Minibinder design against a Salinisphaera LEA type 2 family protein

Target sequence: MKRSSRWARGLAWMSLVALVSGCAALRTYQAEAPGVRVANIALAKFSFTEQVLDVTLDVSNPNGYALAIDGIDYELLVQGEALADGATSEGFTLPANGSSQVQISVAGDLLDGMSRYREWQKQGGGAVDYVLAGALRVAGVPVSLPFSYADSVSLSPP

Starting minibinder, 65 residues: SKYRVPIYGDENPLVYEFRRGDEILERLRIYKNYVEFEGKTYDIRDEKGKKAAEKAIEEFIKENQ

The two are predicted to dock like this:
């Protein structure tokens, strides 16, 4: 434990204060989470063991400054159970107080996941609930902004 | 309006609607043992029926991209 570092404690203190007080990272840490909404879903690929959905997201930025996003991590949950997940590393910019559209791919055996709940719904259950959830990775800083989009689907025909 | 439509005696299908704007172009109805698509029925207990349904659906997707 010798020469342990009176200078190391002082140095760490000053570095911590400087990082907290002085940069664009503070603005990003204070960012309000973007709103995410599903604008479109297109079936891009179909087999009975795997389906790929191209999902177009409307992403709105409530902040008065632009956000540079360098990727999205996402998962699809049905009745709270994760059925698919993915990530994109294609970057985009959310304009200040504006919106952007971005496309993600959701792949998996979605029919099997959904069919487990179909009989339950016929026996007096409600609609099947699903959530598209994840985080937007902010470029250049270790910050991710969470999002969640929830909806319900009924298996009964009109 | 008092009639329900119990098509083919099955339970409710999983229904996917292919749309362009508000216009519905086609419906894919997936039952436990068969699929209805483009006015045809495919027996999906059978691998031949599964492959035929998959082909029809993929062709539709290609033509309507």
């Amino acid at each position: 434990m010798k020469r342990s570092s009176r200078w190391a404690r002082g140095l760490a203190w000053m570095s911590l204060v400087a990082l907290v007080s002085g940069c664009a990272a503070l603005r990003t840490y204070q960012a309000e989470a973007p709103g995410v909404r599903v604008a479109n879903i297109a079936l891009a690929k179909f087999s009975f063991t795997e389906q790929v959905l191209d999902v177009t997201l409307d992403v709105s930025n409530p902040n008065g400054y632009a956000l540079a996003i360098d990727g999205i991590d996402y998962e699809l949950l049905v009745q709270g159970e994760a059925l698919a997940d993915g990530a994109t590393s294609e970057g985009f910019t959310l304009p200040a107080n504006g919106s952007s559209q971005v496309q993600i791919s959701v792949a998996g055996d979605l029919l099997d996941g959904m069919s487990r709940y179909r009989e339950w719904q016929k026996q007096g259950g409600g609609a099947v609930d699903y959530v598209l959830a994840g985080a937007l990775r902010v470029a250049g800083v270790p910050v991710s902004l969470p999002f969640s989009y929830a909806d319900s689907v009924s298996l009964s025909p009109p | 309006s008092k009639y329900r439509v119990p098509i083919y005696g099955d339970e409710n299908p999983l229904v996917y609607e292919f749309r362009r704007g508000d216009e519905i172009l086609e419906r894919l109805r997936i039952y436990k043992n068969y699929v209805e698509f483009e006015g045809k029925t495919y027996d999906i207990r059978d691998e031949k029926g599964k492959k035929a349904a998959e082909k029809a659906i993929e062709e539709f997707i290609k033509e309507n991209q």

The site on this LEA type 2 family protein combines a strand carrying Leu43 and Phe46, the loop residue Phe48 just beyond it, a helix bearing Leu111 and Arg118, and the C-terminal tail around Leu155. The starting binder meets Leu43, Phe46 and Phe48 with its strands, its helix and a loop, while its Asn12 and Leu14 reach the tail. All structures are predicted, and every effect comes from comparing modelled interfaces, with nothing measured. Replacements are always in the binder, and each mutant is built from and compared with the best design so far.

Mutant 1. Changing Lys50 to Ile and Glu58 to Ala is predicted to weaken binding. Both sit in the binder's helix, where Lys50 lies against target Phe48 and Glu58 hydrogen bonds to the backbone of target Phe46. Alanine cannot make that bond, and branched isoleucine may fit the ring less well than lysine's flexible chain. The mutant cannot be placed reliably, so its contacts are unknown.

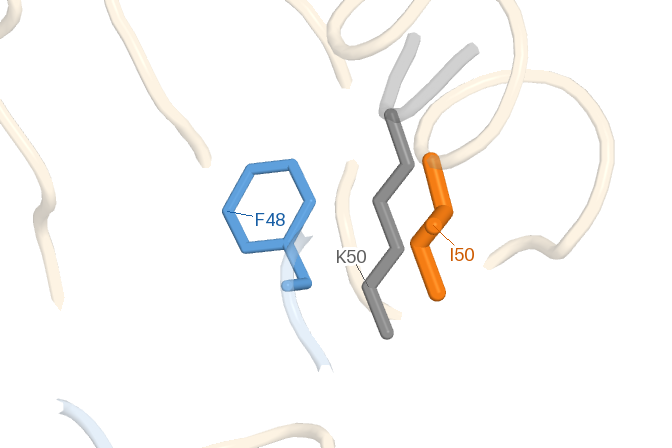
Lys50 to Ile beside target Phe48, with the old side chain gray, the new one orange and target residues blue, as in all close-ups. These views use one predicted model apiece and draw its polar contacts as dashes; the description keeps to bonds found in a majority of the models.

Mutant 2. With Pro13 to Tyr and Leu28 to Val, predicted affinity is essentially unchanged. Loop position 13 only grazes the target with either side chain, and the shorter valine on strand 3 gives up leucine's contact with target Phe46. The binder repositions, and its Tyr3 and Val5 gain hydrogen bonds to the target strand at Leu43 and Ile41. These gains may offset the loss, but the pair is not kept.

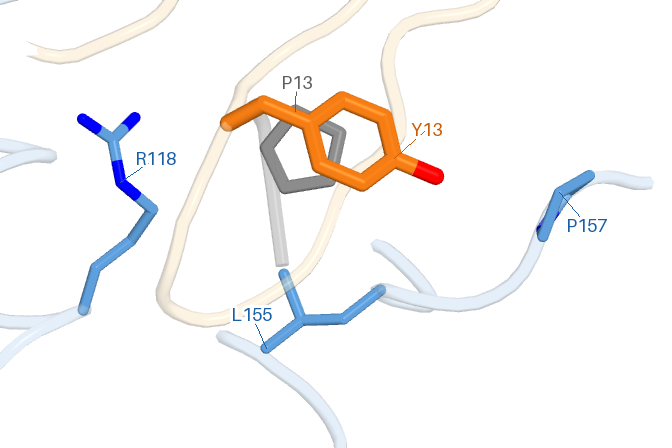
Pro13 to Tyr, with target Arg118, Leu155 and Pro157.

Mutant 3. Tyr16 to Gln together with Ile30 to Glu has a strongly negative predicted effect. Tyr16 on strand 2 rests on target Leu43, and Ile30 on strand 3 touches target Phe46 and Leu111. No dependable binding position emerges. Polar and charged groups probably suit this greasy patch poorly, since they would shed water without finding good partners.

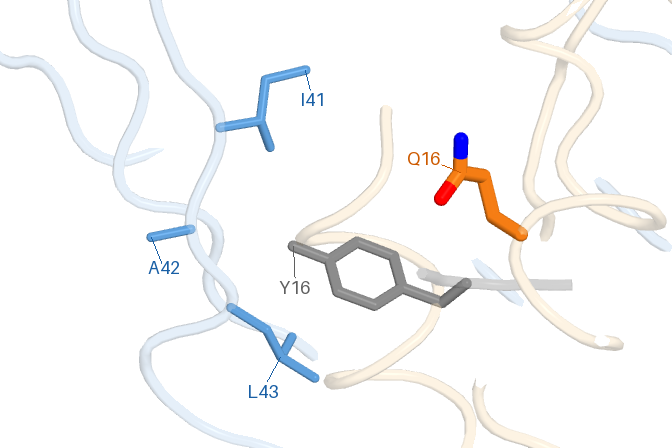
Tyr16 to Gln, overlaid on the earlier pose, near target Ile41, Ala42 and Leu43.

Mutant 4. Predicted affinity falls sharply with Ile30 to Leu, Lys32 to Arg, Lys50 to Leu and Glu54 to Asp. The docking becomes uncertain, although most of these swaps are chemically mild. In the starting helix, Glu54 lies along target Phe46, Ser47 and Phe48 and hydrogen bonds to the Phe48 backbone. Aspartate is one carbon shorter and may not reach, but the other replacements could share the blame.

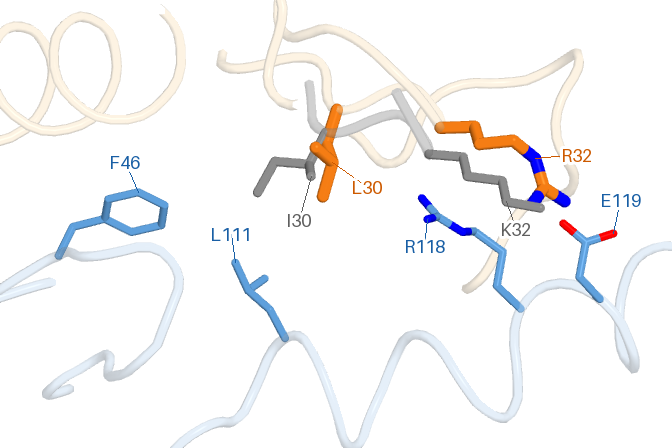
Ile30 to Leu and Lys32 to Arg, overlaid on the earlier pose, with target Phe46, Leu111, Arg118 and Glu119.

Mutant 5. The combination of Tyr16 to Leu, Tyr31 to His, Lys32 to Pro and Glu54 to Asp is predicted to impair binding severely. Loop residues 31 and 32 only brush target Arg118 beforehand, and the mutant has no trustworthy placement. Losing the ring over target Leu43 and shortening Glu54 are plausible causes, though proline could also distort the loop.

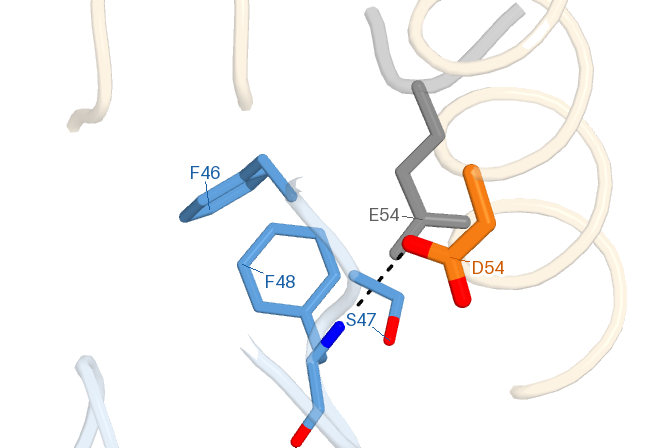
Glu54 to Asp beside target Phe46, Ser47 and Phe48.

Mutant 6. Arg29 to Tyr, Tyr31 to His, Glu54 to Asp and Glu58 to Gln make predicted binding much weaker. Arg29 on strand 3 and Tyr31 have little or no contact to lose. The two glutamates, however, hold the binder's helix to the target backbone at Phe48 and Phe46. Altering both may loosen that attachment, and the modelled complex is too uncertain to show what remains.

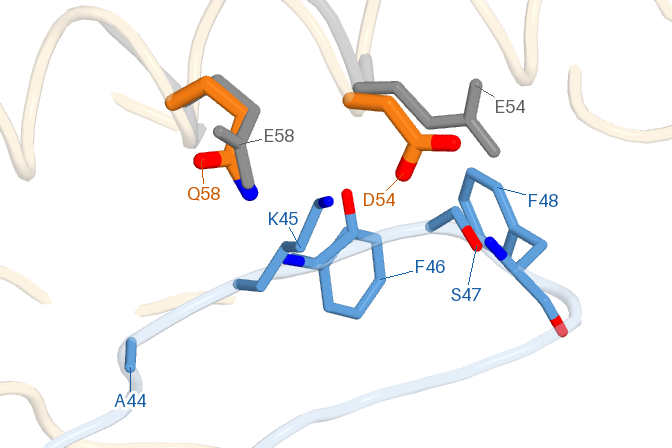
Glu54 to Asp and Glu58 to Gln, overlaid on the earlier pose, along target Ala44 to Phe48.

Mutant 7. For Tyr16 to Ile, Lys32 to Asp, Lys50 to Val and Glu54 to Leu, the predicted effect is strongly negative. Again no clear docking results. Leucine cannot supply Glu54's hydrogen bond, valine has less reach toward target Phe48, and isoleucine removes the ring from target Leu43. Adding aliphatic side chains does not by itself appear to suit this hydrophobic site.

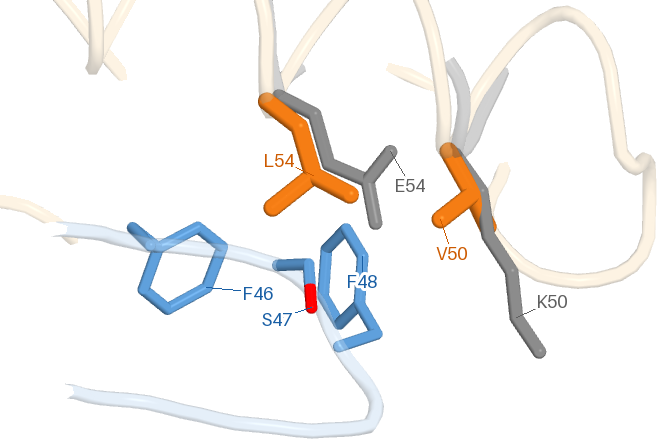
Glu54 to Leu and Lys50 to Val, overlaid on the earlier pose, with target Phe46, Ser47 and Phe48.

Mutant 8. Replacing Ile30 with Met, Val35 with Ala, Ile44 with His and Glu54 with Tyr is predicted to weaken binding greatly. Val35 on strand 4, Ile44 in a loop and Glu54 in the helix all help to cradle target Phe48. Shrinking one wall, making another more polar and enlarging a third probably spoils that pocket, although the mutant's position is unresolved.

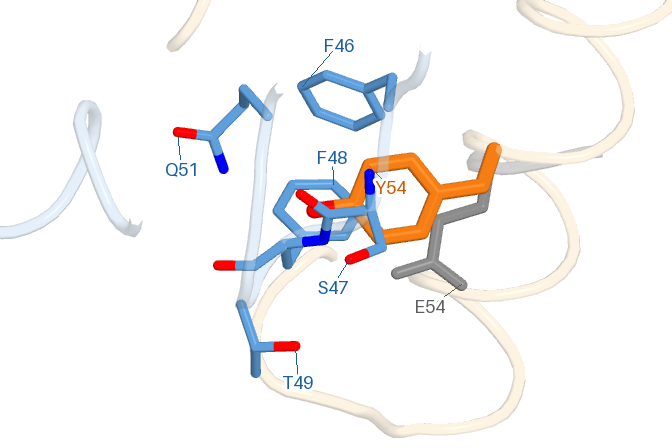
Glu54 to Tyr, overlaid on the earlier pose, near target Phe46 to Thr49 and Gln51.

Mutant 9. Lys32 to Asp with Lys50 to Tyr lowers predicted affinity. The tyrosine still meets target Phe48, but Asp32 loses the faint contact with target Arg118 despite their opposite charges. The binder also moves, and its Tyr16 leaves target Leu43. That lost contact may explain the decline, but it cannot be assigned to either replacement.

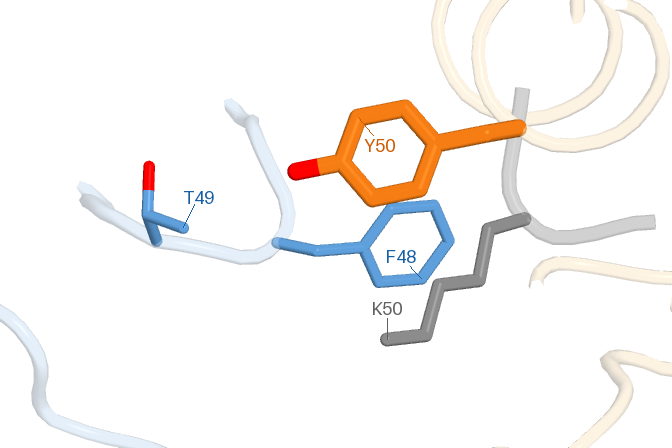
Lys50 to Tyr beside target Phe48 and Thr49.

Mutant 10. Glu11 to Arg, Phe18 to Tyr, Lys50 to Arg and Ala53 to Gln are together predicted to impair binding heavily. Loop residue Glu11 has no lasting contact, Phe18 on strand 2 touches target Leu43, and Lys50 and Ala53 line the pocket for target Phe48. Glutamine may crowd that pocket, and tyrosine brings a hydroxyl to a nonpolar contact. With no reliable placement, both ideas remain inferences.

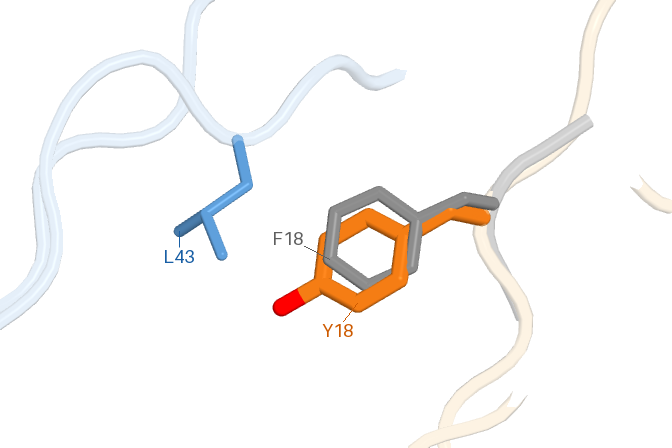
Phe18 to Tyr, overlaid on the earlier pose, next to target Leu43.

Mutant 11. Tyr3 to Arg, Gly9 to Leu, Tyr16 to Phe and Leu28 to Val are predicted to strengthen binding greatly. Whereas Tyr16 touches only target Leu43, Phe16 also reaches Phe46, Gln51 and Leu53. Removing the hydroxyl plausibly lets the ring settle deeper among nonpolar groups. Arg3 and Leu9 make no lasting contact, and Val28 trades target Phe46 for a light touch on Leu43. New backbone hydrogen bonds join binder Glu17 to target Leu43 and binder Pro13 to target Ser156. Phe16 is the likeliest contributor, though it is not tested alone. All four replacements carry forward in the best design so far.

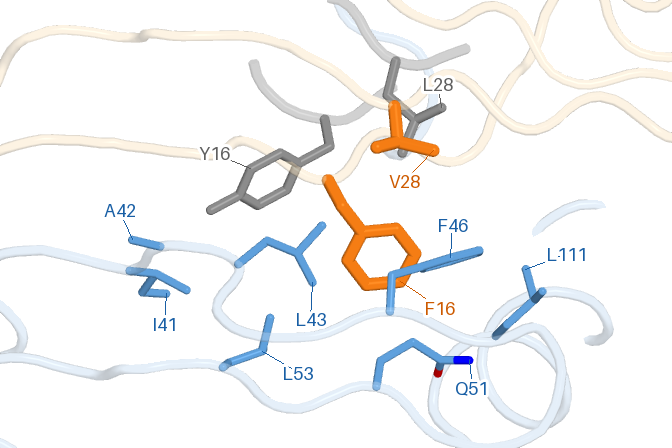
Tyr16 to Phe and Leu28 to Val, with target residues including Leu43, Phe46, Gln51 and Leu53.

Mutant 12. With Pro13 to Ala and Leu14 to Asn, predicted affinity rises sharply. Leu14, at the start of strand 2, lies against target Met114 and Leu155. Asn14 instead touches Leu111 and Met114 and hydrogen bonds to Arg118. The backbone at position 13 switches from target Ser156 to Arg118, which the backbones of Asp10 and Glu11 also engage, so the binder's loop appears to supply the acceptors that arginine needs.

The binder resettles, losing contacts at Val15, Glu17 and Arg19. Its Val5 gains target Val153, its Pro6 gains Ile41 and Ala42, and its Leu9 now meets the target helix and pairs backbone to backbone with Leu155. The two replacements cannot be credited separately, and both are kept in the best design so far.

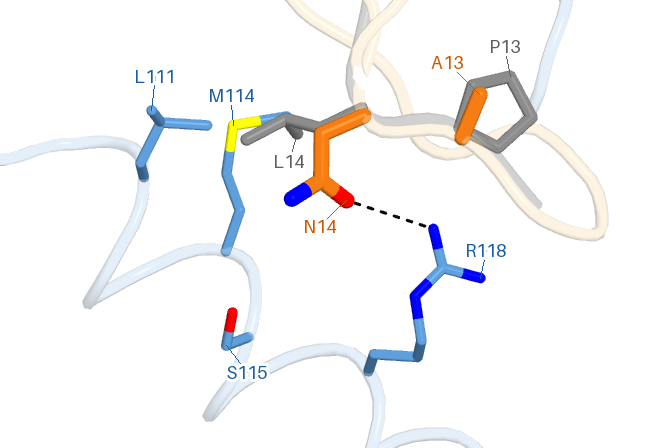
Leu14 to Asn and Pro13 to Ala, with the previous binder overlaid on this mutant's pose, beside target Leu111, Met114, Ser115 and Arg118.

Mutant 13. The predicted effect of Phe18 to Asn and Glu54 to Asn is strongly negative. Asn18 exchanges a nonpolar contact with target Leu43 for a hydrogen bond to its backbone. Asn54 bonds to the backbone of target Phe46 instead of Phe48 and no longer touches Ser47 or Phe48. The binder shifts, and its Ile7 leaves target Leu155. The new hydrogen bonds seem a poor exchange for the coverage lost.

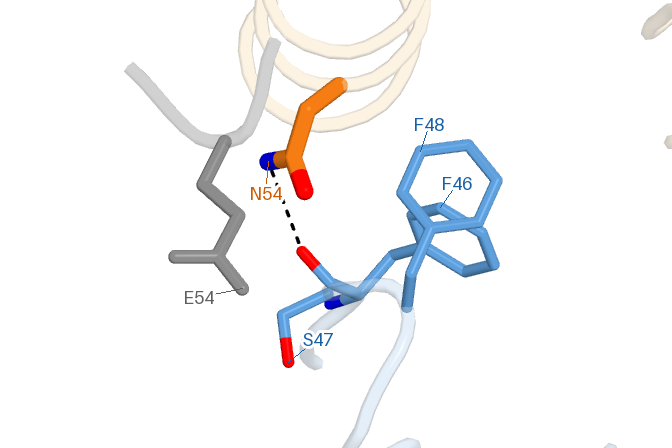
Glu54 to Asn beside target Phe46, Ser47 and Phe48.

Mutant 14. Arg4 to Lys and Ile30 to Tyr leave predicted binding about where it was. Arg4, in the N-terminal loop, just skims target Pro158, whereas Lys4 forms a salt bridge with Asp151 and touches Val153. Tyr30 keeps target Leu111 and trades Phe46 for Phe48, so a large ring can fit here. Binder Ile7 loses target Leu155, perhaps cancelling any gain, and neither replacement is adopted.

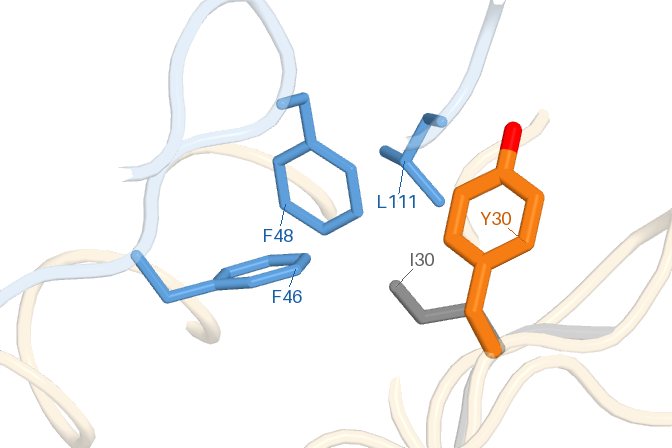
Ile30 to Tyr among target Phe46, Phe48 and Leu111.

Mutant 15. Predicted affinity holds steady with Arg4 to Gln and Leu9 to Ile. Position 4 stays at the fringe of the interface. On strand 1, Ile9 loses target Arg118 but keeps Met114, Tyr117 and Leu155, including the backbone bond to Leu155. A similar nonpolar side chain apparently serves as well, and the best design so far stands.

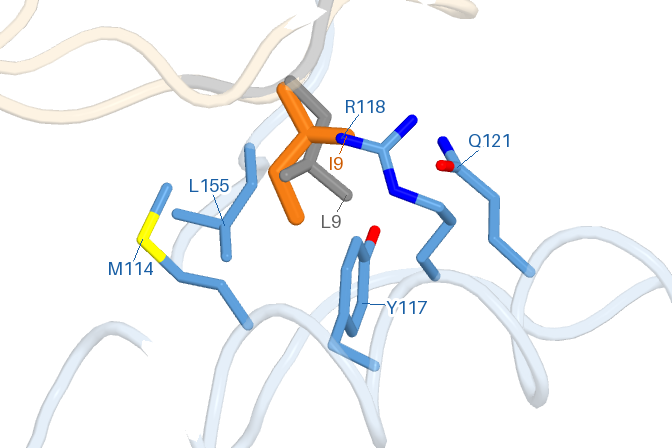
Leu9 to Ile with target Met114, Tyr117, Arg118, Gln121 and Leu155.

Mutant 16. Lys2 to Glu, Leu9 to Ser, Phe16 to Leu and Val28 to Phe are predicted to weaken binding substantially. Position 2 stays clear of the target. Ser9 retains only glancing contacts and loses the backbone bond to target Leu155. Leu16 keeps target Leu43, Phe46 and Leu111 but no longer reaches Gln51, Leu110 or Met114, while Phe28 touches Leu43 instead of Phe46. An underfilled pocket and a loosened strand 1 are likely causes.

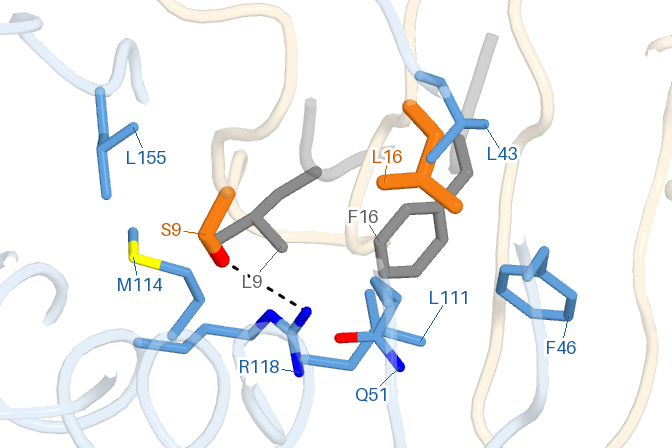
Phe16 to Leu and Leu9 to Ser, with target residues including Leu43, Phe46, Met114 and Leu155.

Mutant 17. Tyr8 to Ser, Leu9 to Tyr, Ile30 to Thr and Glu54 to Asp bring a steep fall in predicted affinity. Tyr8 on strand 1 lies along target Leu155, Pro157 and Pro158, a surface that serine is too small to cover. The other replacements alter contacts with the target helix, Phe46 and Phe48. The mutant has no dependable docking, so no single cause stands out.

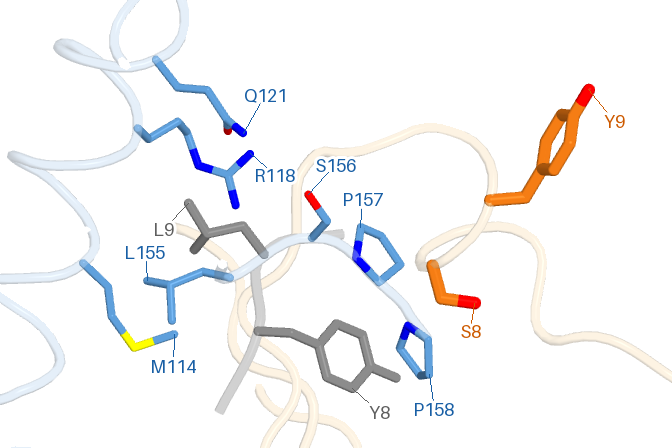
Leu9 to Tyr and Tyr8 to Ser, overlaid on the earlier pose, near target Met114, Arg118 and Leu155 to Pro158.

Mutant 18. Arg4 to His, Tyr8 to Glu, Leu9 to Ile and Phe16 to Leu are predicted to impair binding markedly. The binder moves, positions 4, 8 and 9 all disengage, and Leu16 again covers less than phenylalanine does. Since Ile9 is tolerated in mutant 15, losing the rings at 8 and 16 is the more plausible explanation.

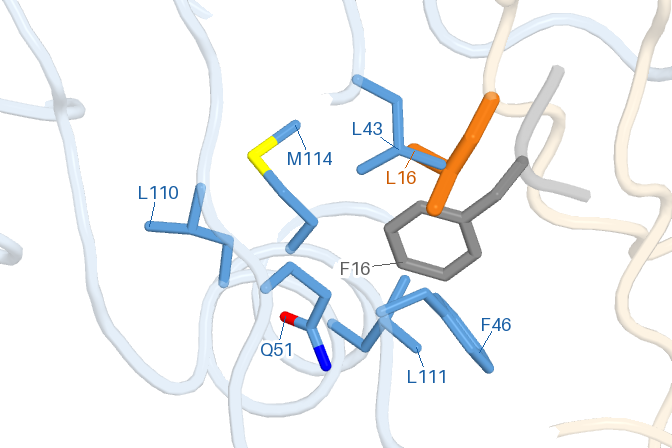
Phe16 to Leu among target Leu43, Phe46, Gln51, Leu110, Leu111 and Met114.

Mutant 19. For Leu9 to Ala and Asn12 to His, the predicted effect is neutral. Ala9 keeps only its contact with target Tyr117 and its backbone bond to Leu155, and loop position 12 grazes target Arg118 as before. Binder Arg4 gains a salt bridge to target Asp151, which may compensate. The result suggests that backbone pairing matters more than bulk at position 9. The pair is not kept.

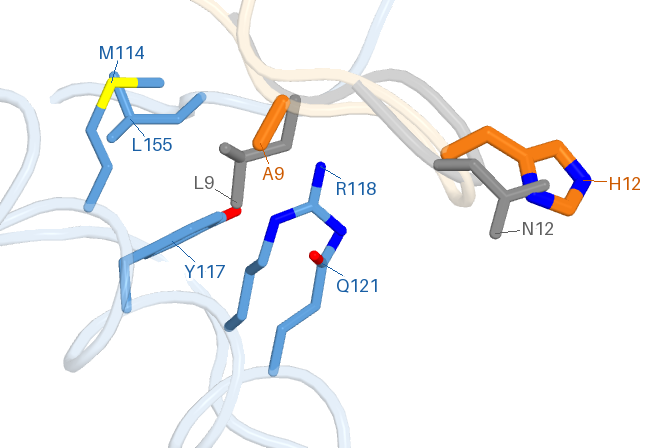
Leu9 to Ala and Asn12 to His, with target Met114, Tyr117, Arg118, Gln121 and Leu155.

The best design overall is mutant 12, which carries Arg3, Leu9, Ala13, Asn14, Phe16 and Val28. It is predicted to bind far more strongly than the start, with a confidently modelled interface.

Final sequence: SKRRVPIYLDENANVFEFRRGDEILERVRIYKNYVEFEGKTYDIRDEKGKKAAEKAIEEFIKENQ

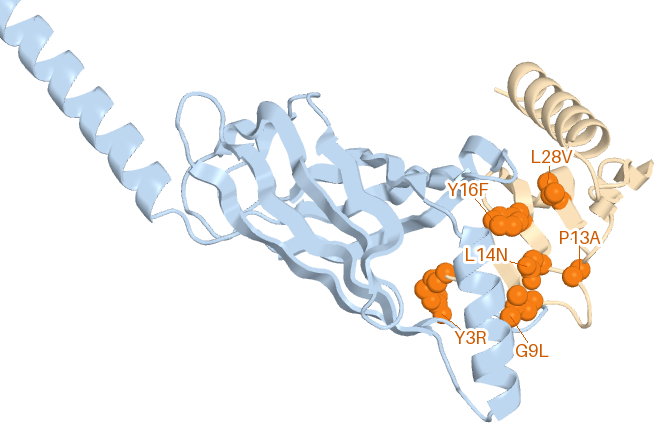
The final complex, with the target pale blue, the binder pale orange and side chains that differ from the start as orange spheres.

For this target, the predictions favor phenylalanine at binder position 16, filling the nonpolar patch around target Leu43, Phe46, Leu111 and Met114, with Phe18 and a hydrophobic residue at 30 alongside. They favor enclosing target Phe48 with binder Val35, Ile44, Lys50 and a small Ala53, while Glu54 bonds to its backbone. Target Arg118 appears best served by binder Asn14 and the neighboring loop backbone. Along the target's tail, the preferred arrangement is a ring at binder position 8 and a small or medium aliphatic residue at 9 that preserves the pairing with Leu155.

The predictions argue against aliphatic or polar replacements at binder position 16, small polar or charged ones at 8 and 30, and changes to Phe18, Lys50 or Glu54. Every such mutant fares worse, but each carries other replacements too, so these preferences are inferred from combinations.